Engineer: The target is the putative type III secretion chaperone SycD/LcrH from Protochlamydia.

Target sequence: MARKKALSGGQDKQSVLQRERFESIKQQLILYLLEQGIISRESLHLDEENAKKLYERAYQLYSAGKYREAKGLFAILLLLDSTDYNFIYGMATCCLMLKEYGEAARGYIQCGIVDAQNPMPYFYAADCYLHNNDWISACVALRIVIKRAQGKPEYVEITHRTQLTLDALAPSTNKSSKPGVARTS

Starting binder: MSFFDFSPENYQERDRKILEKAENGDDFSDEDVALYLYYYFLYDLASFFSSFFGDDGPDLFASFFRLA

The two are predicted to dock like this:
């Protein structure tokens, strides 16, 4: 879905070279994992039905609290379809539950690029940044949540919680301002 | 470029640049997409899989495929 659309900007030489380098690096990773016995050639043969079964298994592991195992299945799925939103989201959420906040935040940003109208990835990215004490990035992510949720009744509760968090963070992110100037954002 | 050229130390600045573009509604360049949807993603996958090369690697491998 997003992998072709995300690469549809013009036919410049730099774009083509970057895609070729990406596919080369991806192939090196696949060959390395095959050589190490971590994956098999049978696991590389995924049709839509088998991918759905692996995704459902990963979700079951996640629901049972087996986050590292679920992350492994999402990683296998992503090795084969690196821009599928549900696989990116699943791996990012496993990282979040494993307290790997930097990796989780990067995954949630990837989800937000793939699905431009969805506020939820940035809500979770902000949570990751808060755990890493990166309050500036958290505030930017939360403002994106507000913008993407605007006018959508299904996100009223998230919008309210997000605004409360933004209000609470304002003193921490406004370090260049003098004391005594109130900020609402 | 090797996937180790995208070490995590640079992620905060690059995260912030992408977040600011998303906040402003700016278009993502082909380079932005390649960095975030492809290179950082592959680095995180490679880092995760590298964790299996210690004593636990064979057991973790078996758990991934015997669960299917």
């Amino acid at each position: 879905m997003a992998r072709k659309k995300a690469l549809s900007g013009g036919q410049d030489k730099q774009s083509v070279l970057q895609r070729e380098r990406f596919e080369s690096i991806k192939q090196q990773l696949i060959l390395y994992l095959l050589e190490q016995g971590i994956i098999s050639r049978e696991s590389l043969h995924l049709d839509e039905e088998n991918a759905k079964k692996l995704y459902e298994r990963a979700y079951q592991l996640y629901s049972a609290g087996k986050y590292r195992e679920a992350k492994g299945l999402f990683a296998i799925l992503l090795l084969l379809d690196s821009t599928d939103y549900n696989f990116i989201y699943g791996m990012a959420t496993c990282c979040l539950m494993l307290k790997e906040y930097g990796e989780a935040a990067r995954g949630y940003i990837q989800c937000g690029i793939v699905d431009a109208q969805n506020p939820m990835p940035y809500f979770y990215a902000a949570d990751c940044y808060l755990h890493n004490n990166d309050w500036i990035s958290a505030c930017v992510a939360l403002r994106i949540v507000i913008k993407r949720a605007q006018g959508k009744p299904e996100y009223v509760e998230i919008t309210h919680r997000t605004q409360l968090t933004l209000d609470a963070l304002a003193p921490s992110t406004n370090k260049s301002s003098k004391p005594g100037v109130a900020r609402t954002s | 470029m090797s996937f180790f050229d995208f070490s995590p130390e640079n992620y905060q600045e690059r995260d912030r640049k992408i977040l600011e573009k998303a906040e402003n509604g700016d278009d993502f360049s082909d380079e932005d997409v390649a960095l975030y949807l492809y290179y950082y993603f592959l680095y995180d996958l490679a880092s995760f899989f590298s964790s299996f090369f210690g004593d636990d690697g064979p057991d973790l491998f078996a758990s991934f495929f015997r669960l299917a």

Analyst: None of these binders has been made or tested, so all structures and binding effects are predictions.

Engineer: Should the binder replacements D to G at position 30 and F to I at position 41 go into affinity maturation?

Analyst: No, they are predicted to undermine binding, so the start remains the incumbent. In the binder's second helix, D30 has no steady partner, while F41 rests against target L78, S82 and Q110. The new design cannot be placed reliably. Losing the aromatic ring may cost packing, but glycine could also loosen the helix.

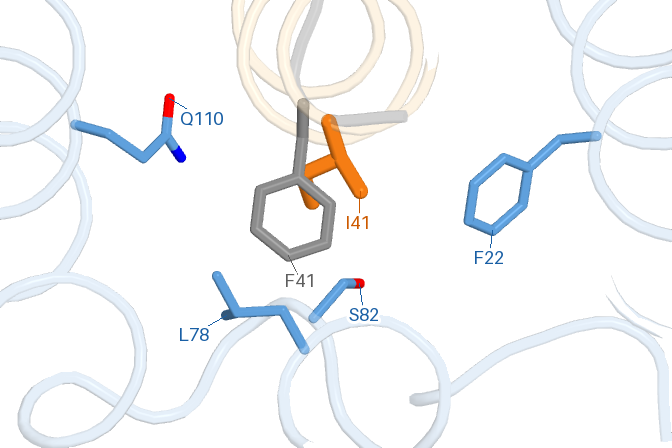
F to I at position 41, with the old side chain gray, the new one orange, and target F22, L78, S82 and Q110 blue. Here and below, any dashes link polar atoms that lie close in one sampled model; the text follows the consensus of the predictions, so the two can differ.

Engineer: After E to Q at position 23 and F to N at position 61, does the binder attach better?

Analyst: No, it is predicted to attach less well, and both are dropped. E23, in the binder's first helix, lies against target V140, R143 and I144 and forms a salt bridge with R143. F61, in its third helix, touches target I38. No dependable pose emerges, and either the lost charge or the lost hydrophobic ring could be responsible.

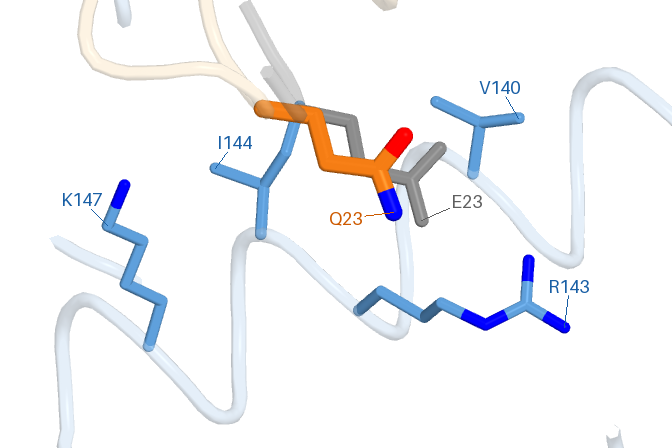
E to Q at position 23, with target V140, R143, I144 and K147.

Engineer: Does the design with I to L at position 18 and Y to L at position 36 outperform the incumbent?

Analyst: No, their computed binding is alike, so the incumbent stays. Binder position 18, in the first helix, loses its faint contact with target I109 and I113. Position 36, in the second, goes from grazing target Q110 to meeting F22, R106 and I109. These contacts belong to a different pose and bring no apparent advantage.

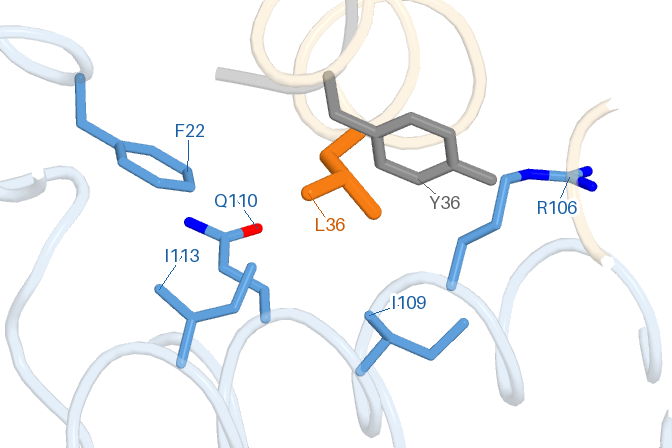
Y to L at position 36, with the old binder overlaid on the new pose beside target F22, R106, I109, Q110 and I113.

Engineer: Is the effect of I to S at position 18 on affinity positive, negative or null?

Analyst: Positive in the prediction, and this becomes the incumbent. Both side chains only brush target I109 and I113, so local contacts do not explain it. The pose shifts, bringing binder Y40 against target I88 and G107, and binder D15 against target R106. Binder Y11 and Q12 lose contacts with target R106 and D134, respectively. The benefit may come from this reseating.

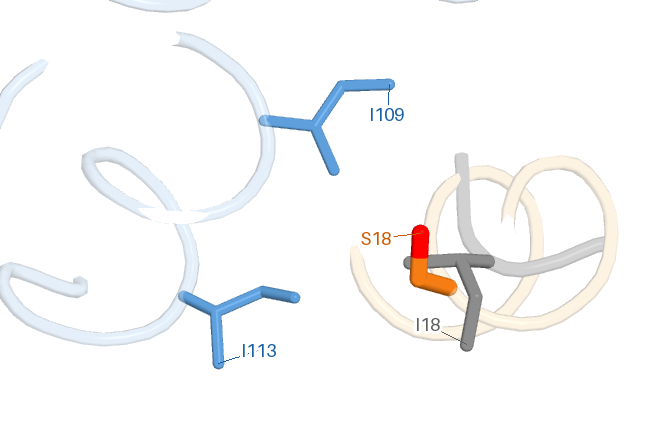
I to S at position 18, with target I109 and I113.

Engineer: Is binding worse or better with R to F at position 14 and D to L at position 32?

Analyst: Far worse, as modelled, and neither is kept. Binder R14, in the first helix, only skims target Q14, and binder D32, in the second, has no lasting contact. The design has no trustworthy pose, and the old contacts do not explain so large a loss. Swapping two charges for hydrophobic groups might disturb the binder itself.

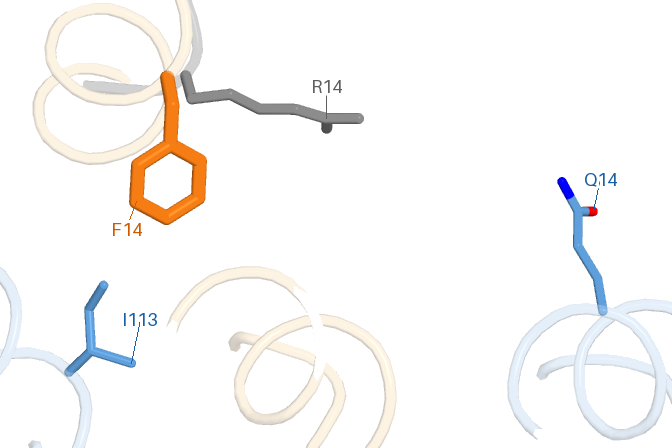
R to F at position 14, with target Q14 and I113.

Engineer: Do L to G at position 37 and D to V at position 44 make the association less stable?

Analyst: No, it is predicted to become more stable, and both enter the incumbent. In the binder's second helix, L37 contacts target T83, I88 and Q110, whereas glycine only grazes Q110. Binder D44 forms a salt bridge with target R106 but sits near the like-charged E103. Valine instead settles against target A75 and L78.

As the pose shifts, binder D15 gains a salt bridge and Y43 a hydrogen bond to target R106, though binder L45 and F48 lose some packing. Trading repulsion for hydrophobic contact plausibly helps, but neither replacement can be credited alone.

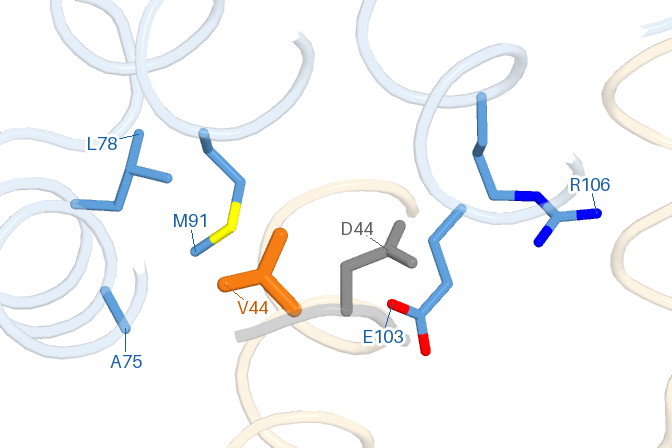
D to V at position 44, with target A75, L78, M91, E103 and R106.

Engineer: Should A to M at position 34 and Y to F at position 38 go into affinity maturation?

Analyst: They are optional, since predicted binding seems unaffected, and the incumbent stands. In the second helix, methionine reaches target R19, which alanine hardly meets, and phenylalanine keeps target F22 while adding I25. Binder F4 gains target R21, but binder F41 and F48 lose target F22 and L33, respectively, so the changes may cancel.

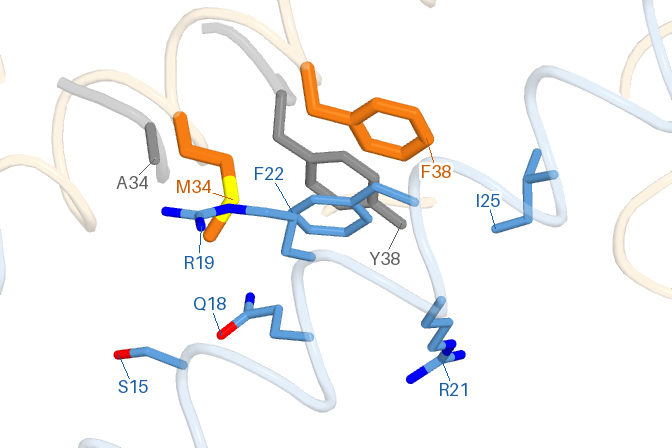
Y to F at position 38 and A to M at position 34, with target R19, R21, F22 and I25.

Engineer: After S to Y at position 18 and Y to T at position 36, does the binder attach better?

Analyst: No, it is expected to attach about as before, so neither is kept. Binder Y18 lies more fully against target I109 and I113 than serine does. Binder T36 retains contact with target I113 and adds a hydrogen bond to Q110, while binder L60 loses target Y32. Extra local contact does not necessarily improve the whole interface.

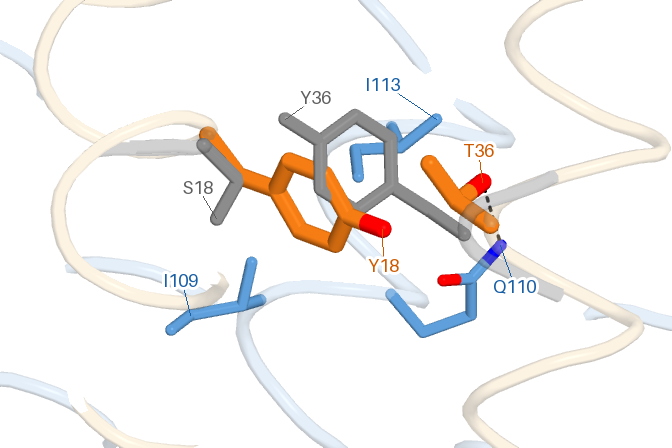
Y to T at position 36 and S to Y at position 18, with target I109, Q110 and I113.

Engineer: Does the design with E to L at position 31 outperform the incumbent?

Analyst: No, they are predicted to bind alike, and the glutamate stays. Binder E31, early in the second helix, sits against the like-charged target D12. Leucine removes that pairing and touches target S15, while binder L60 again loses target Y32. Target D12 lies in a loop, where flexibility may make the repulsion cheap.

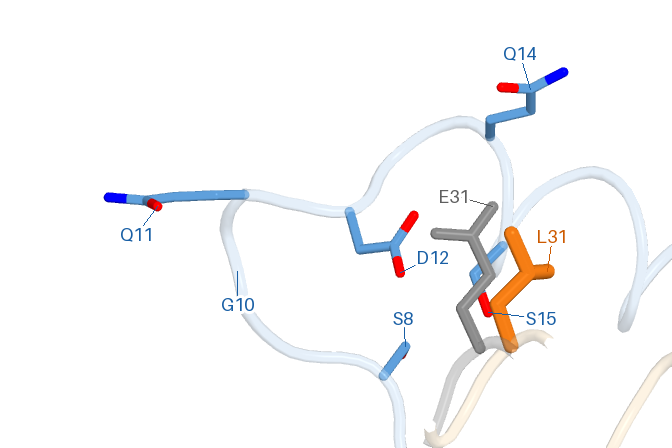
E to L at position 31, with target residues including D12, Q14 and S15.

Engineer: Is the effect of F to M at position 4 and A to R at position 34 on affinity positive, negative or null?

Analyst: Null, as computed, so neither carries forward. Binder position 4, in a loop, has no consistent contact with either side chain. Arginine at 34, like alanine, only skims target R19. Binder F41 and F48 lose target F22 and L33, respectively, without evident cost.

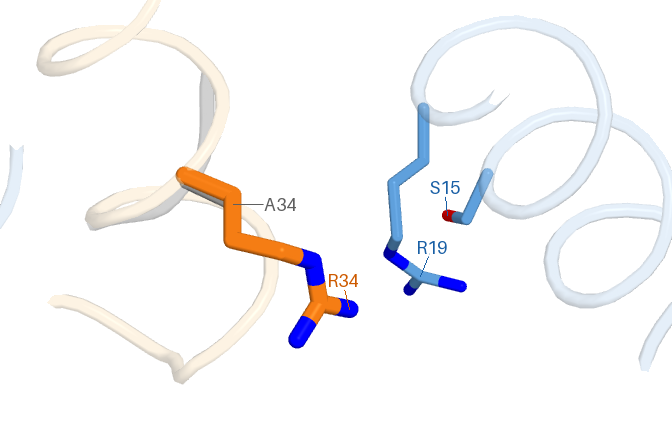
A to R at position 34, with target S15 and R19.

Engineer: Is binding worse or better with Y to S at position 11 and L to M at position 45?

Analyst: Better, by prediction, and this is the new incumbent. In the first helix, binder Y11 leans on target R106, which serine scarcely reaches. In the second, binder M45 keeps leucine's contacts with target L29 and L79 and adds A75. Binder F4 also gains target R21 and I25. Methionine's longer, flexible chain may fit this hydrophobic patch better, though the serine could contribute too.

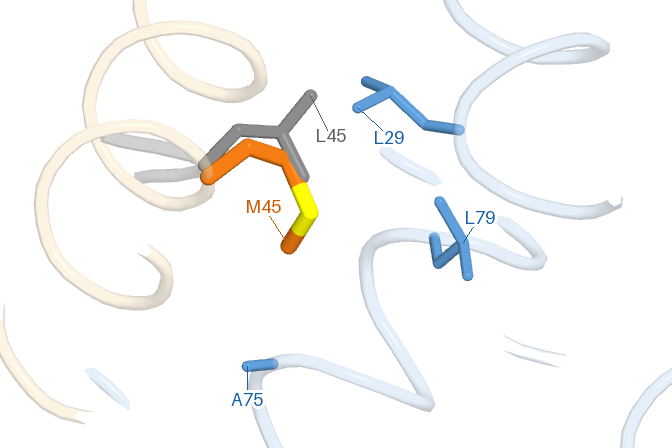
L to M at position 45, with target L29, A75 and L79.

Engineer: Does Y to F at position 43 make the association less stable?

Analyst: No, modelled stability is about the same, and tyrosine stays. Either ring, on the second helix, rests against target E103 and R106, but phenylalanine lacks the hydroxyl that hydrogen-bonds to R106. Binder L35 gains target F22, while binder F4 loses target R21 and I25. The hydrogen bond appears dispensable.

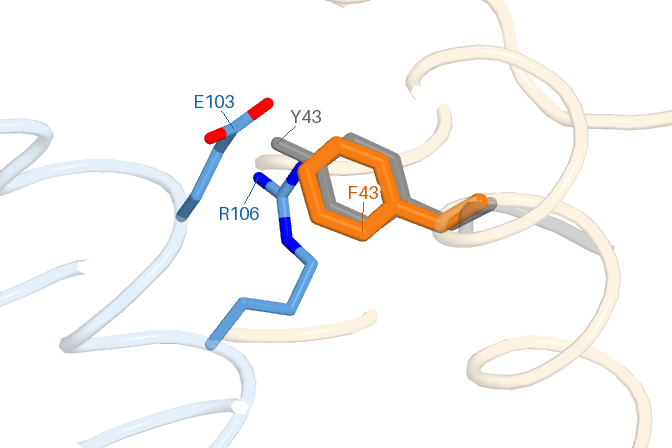
Y to F at position 43, with target E103 and R106.

Engineer: Should A to D at position 22 and Y to W at position 39 go into affinity maturation?

Analyst: No, they are predicted to weaken binding and are left out. Binder A22, in the first helix, touches target I144. Aspartate keeps that contact and adds a hydrogen bond to target Y122 and salt bridges to K147 and R148. In the second helix, tryptophan largely gives up tyrosine's contact with target F22, and binder F4 loses target R21 and I25. Lost packing, or the cost of stripping water from aspartate, may outweigh the new bonds.

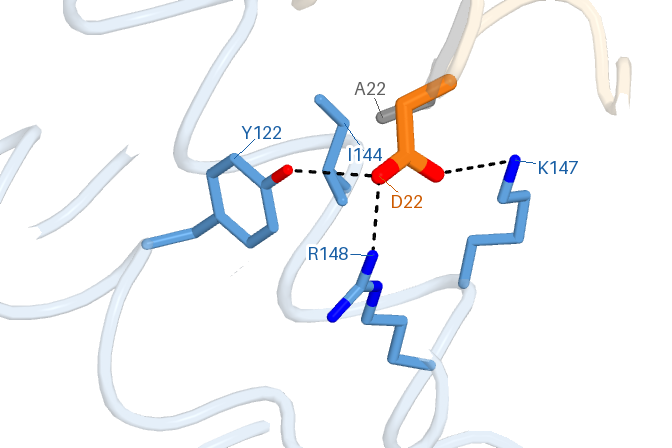
A to D at position 22, with target Y122, I144, K147 and R148.

Engineer: After F to Y at position 41 and F to R at position 64, does the binder attach better?

Analyst: No, it is expected to attach less well, so the incumbent holds. Either ring at 41 contacts target K26, L29, L78, L79 and S82. In the third helix, binder F64 covers target Q28, L29 and Y32, while arginine keeps only Y32 and adds a salt bridge to target E35. Binder F65 moves from target I25 to Q28 and L29, and binder L60 loses target Y32. A hydroxyl among leucines may be costly, as may the rearranged third-helix packing.

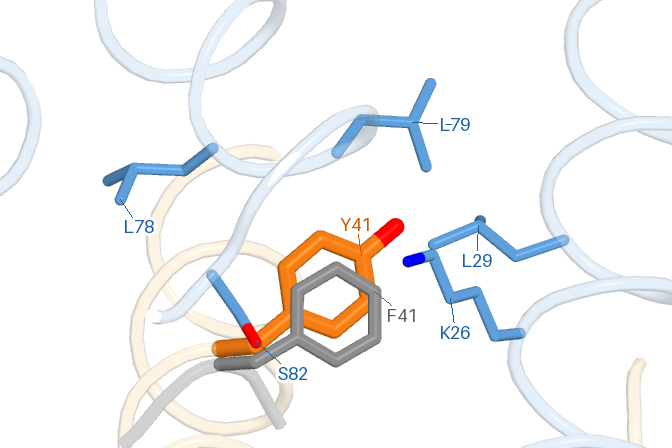
F to Y at position 41, with target K26, L29, L78, L79 and S82.

Engineer: Does the design with G to T at position 37 and F to V at position 64 outperform the incumbent?

Analyst: No, predicted binding is similar, and neither is adopted. Where glycine grazes target Q110, threonine hydrogen-bonds to it and touches target F22 and S82. Valine keeps target L29 and Y32 but loses Q28, amid mixed gains and losses elsewhere. A smaller hydrophobic residue may suffice at 64, unless threonine is masking a loss.

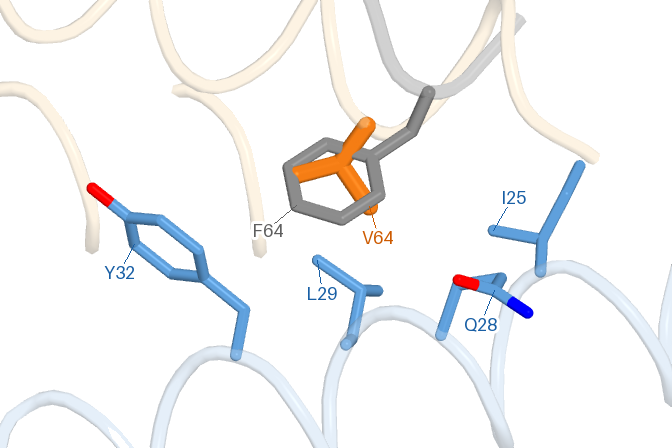
F to V at position 64, with target I25, Q28, L29 and Y32.

Engineer: Which design is best overall?

Analyst: The one carrying Y to S at position 11, I to S at position 18, L to G at position 37, D to V at position 44 and L to M at position 45. It is predicted to bind far better than the start, with a confidently modelled interface.

Final binder: MSFFDFSPENSQERDRKSLEKAENGDDFSDEDVALYGYYYFLYVMASFFSSFFGDDGPDLFASFFRLA

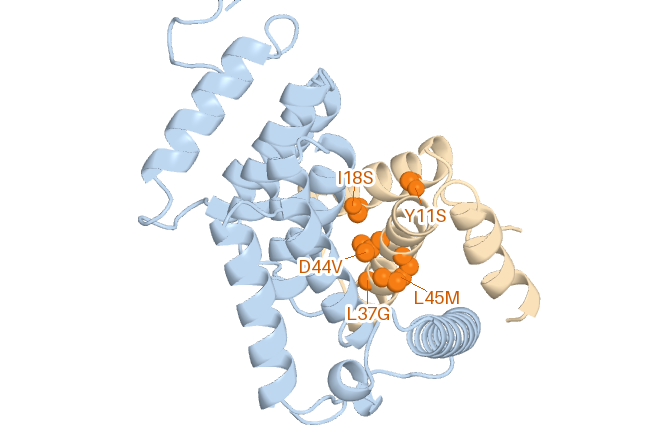
The final complex, with the target pale blue, the binder pale orange and side chains that differ from the start as orange spheres.

Engineer: What does this target want from a binder?

Analyst: The predictions favor a hydrophobic face on the second helix, with binder F41, V44 and M45 covering the patch formed by target L29, A75, L78 and L79. Binder Y38, Y39 and L42 gather around target F22, and binder Y40 reaches target I88 and G107. Binder F49, F53, F61 and F64 extend the nonpolar surface over target L29, Y32 and I38.

On the first helix, the favored design pairs acidic D15 and E23 with target R106 and R143, respectively, and sets L19 against target I109, Y122 and Y129. Serine is preferred to isoleucine at binder position 18, the only gain traced to a single replacement, although small size does not seem essential there. Either tyrosine or phenylalanine serves at 43.

The predictions argue against an acid at binder position 44 near target E103. They also disfavor designs that replace binder F41, put polar residues at 61 or 64, neutralize E23, combine aspartate at 22 with tryptophan at 39, or make both 14 and 32 hydrophobic. Each of those cautions comes from paired replacements, so the individual causes remain uncertain.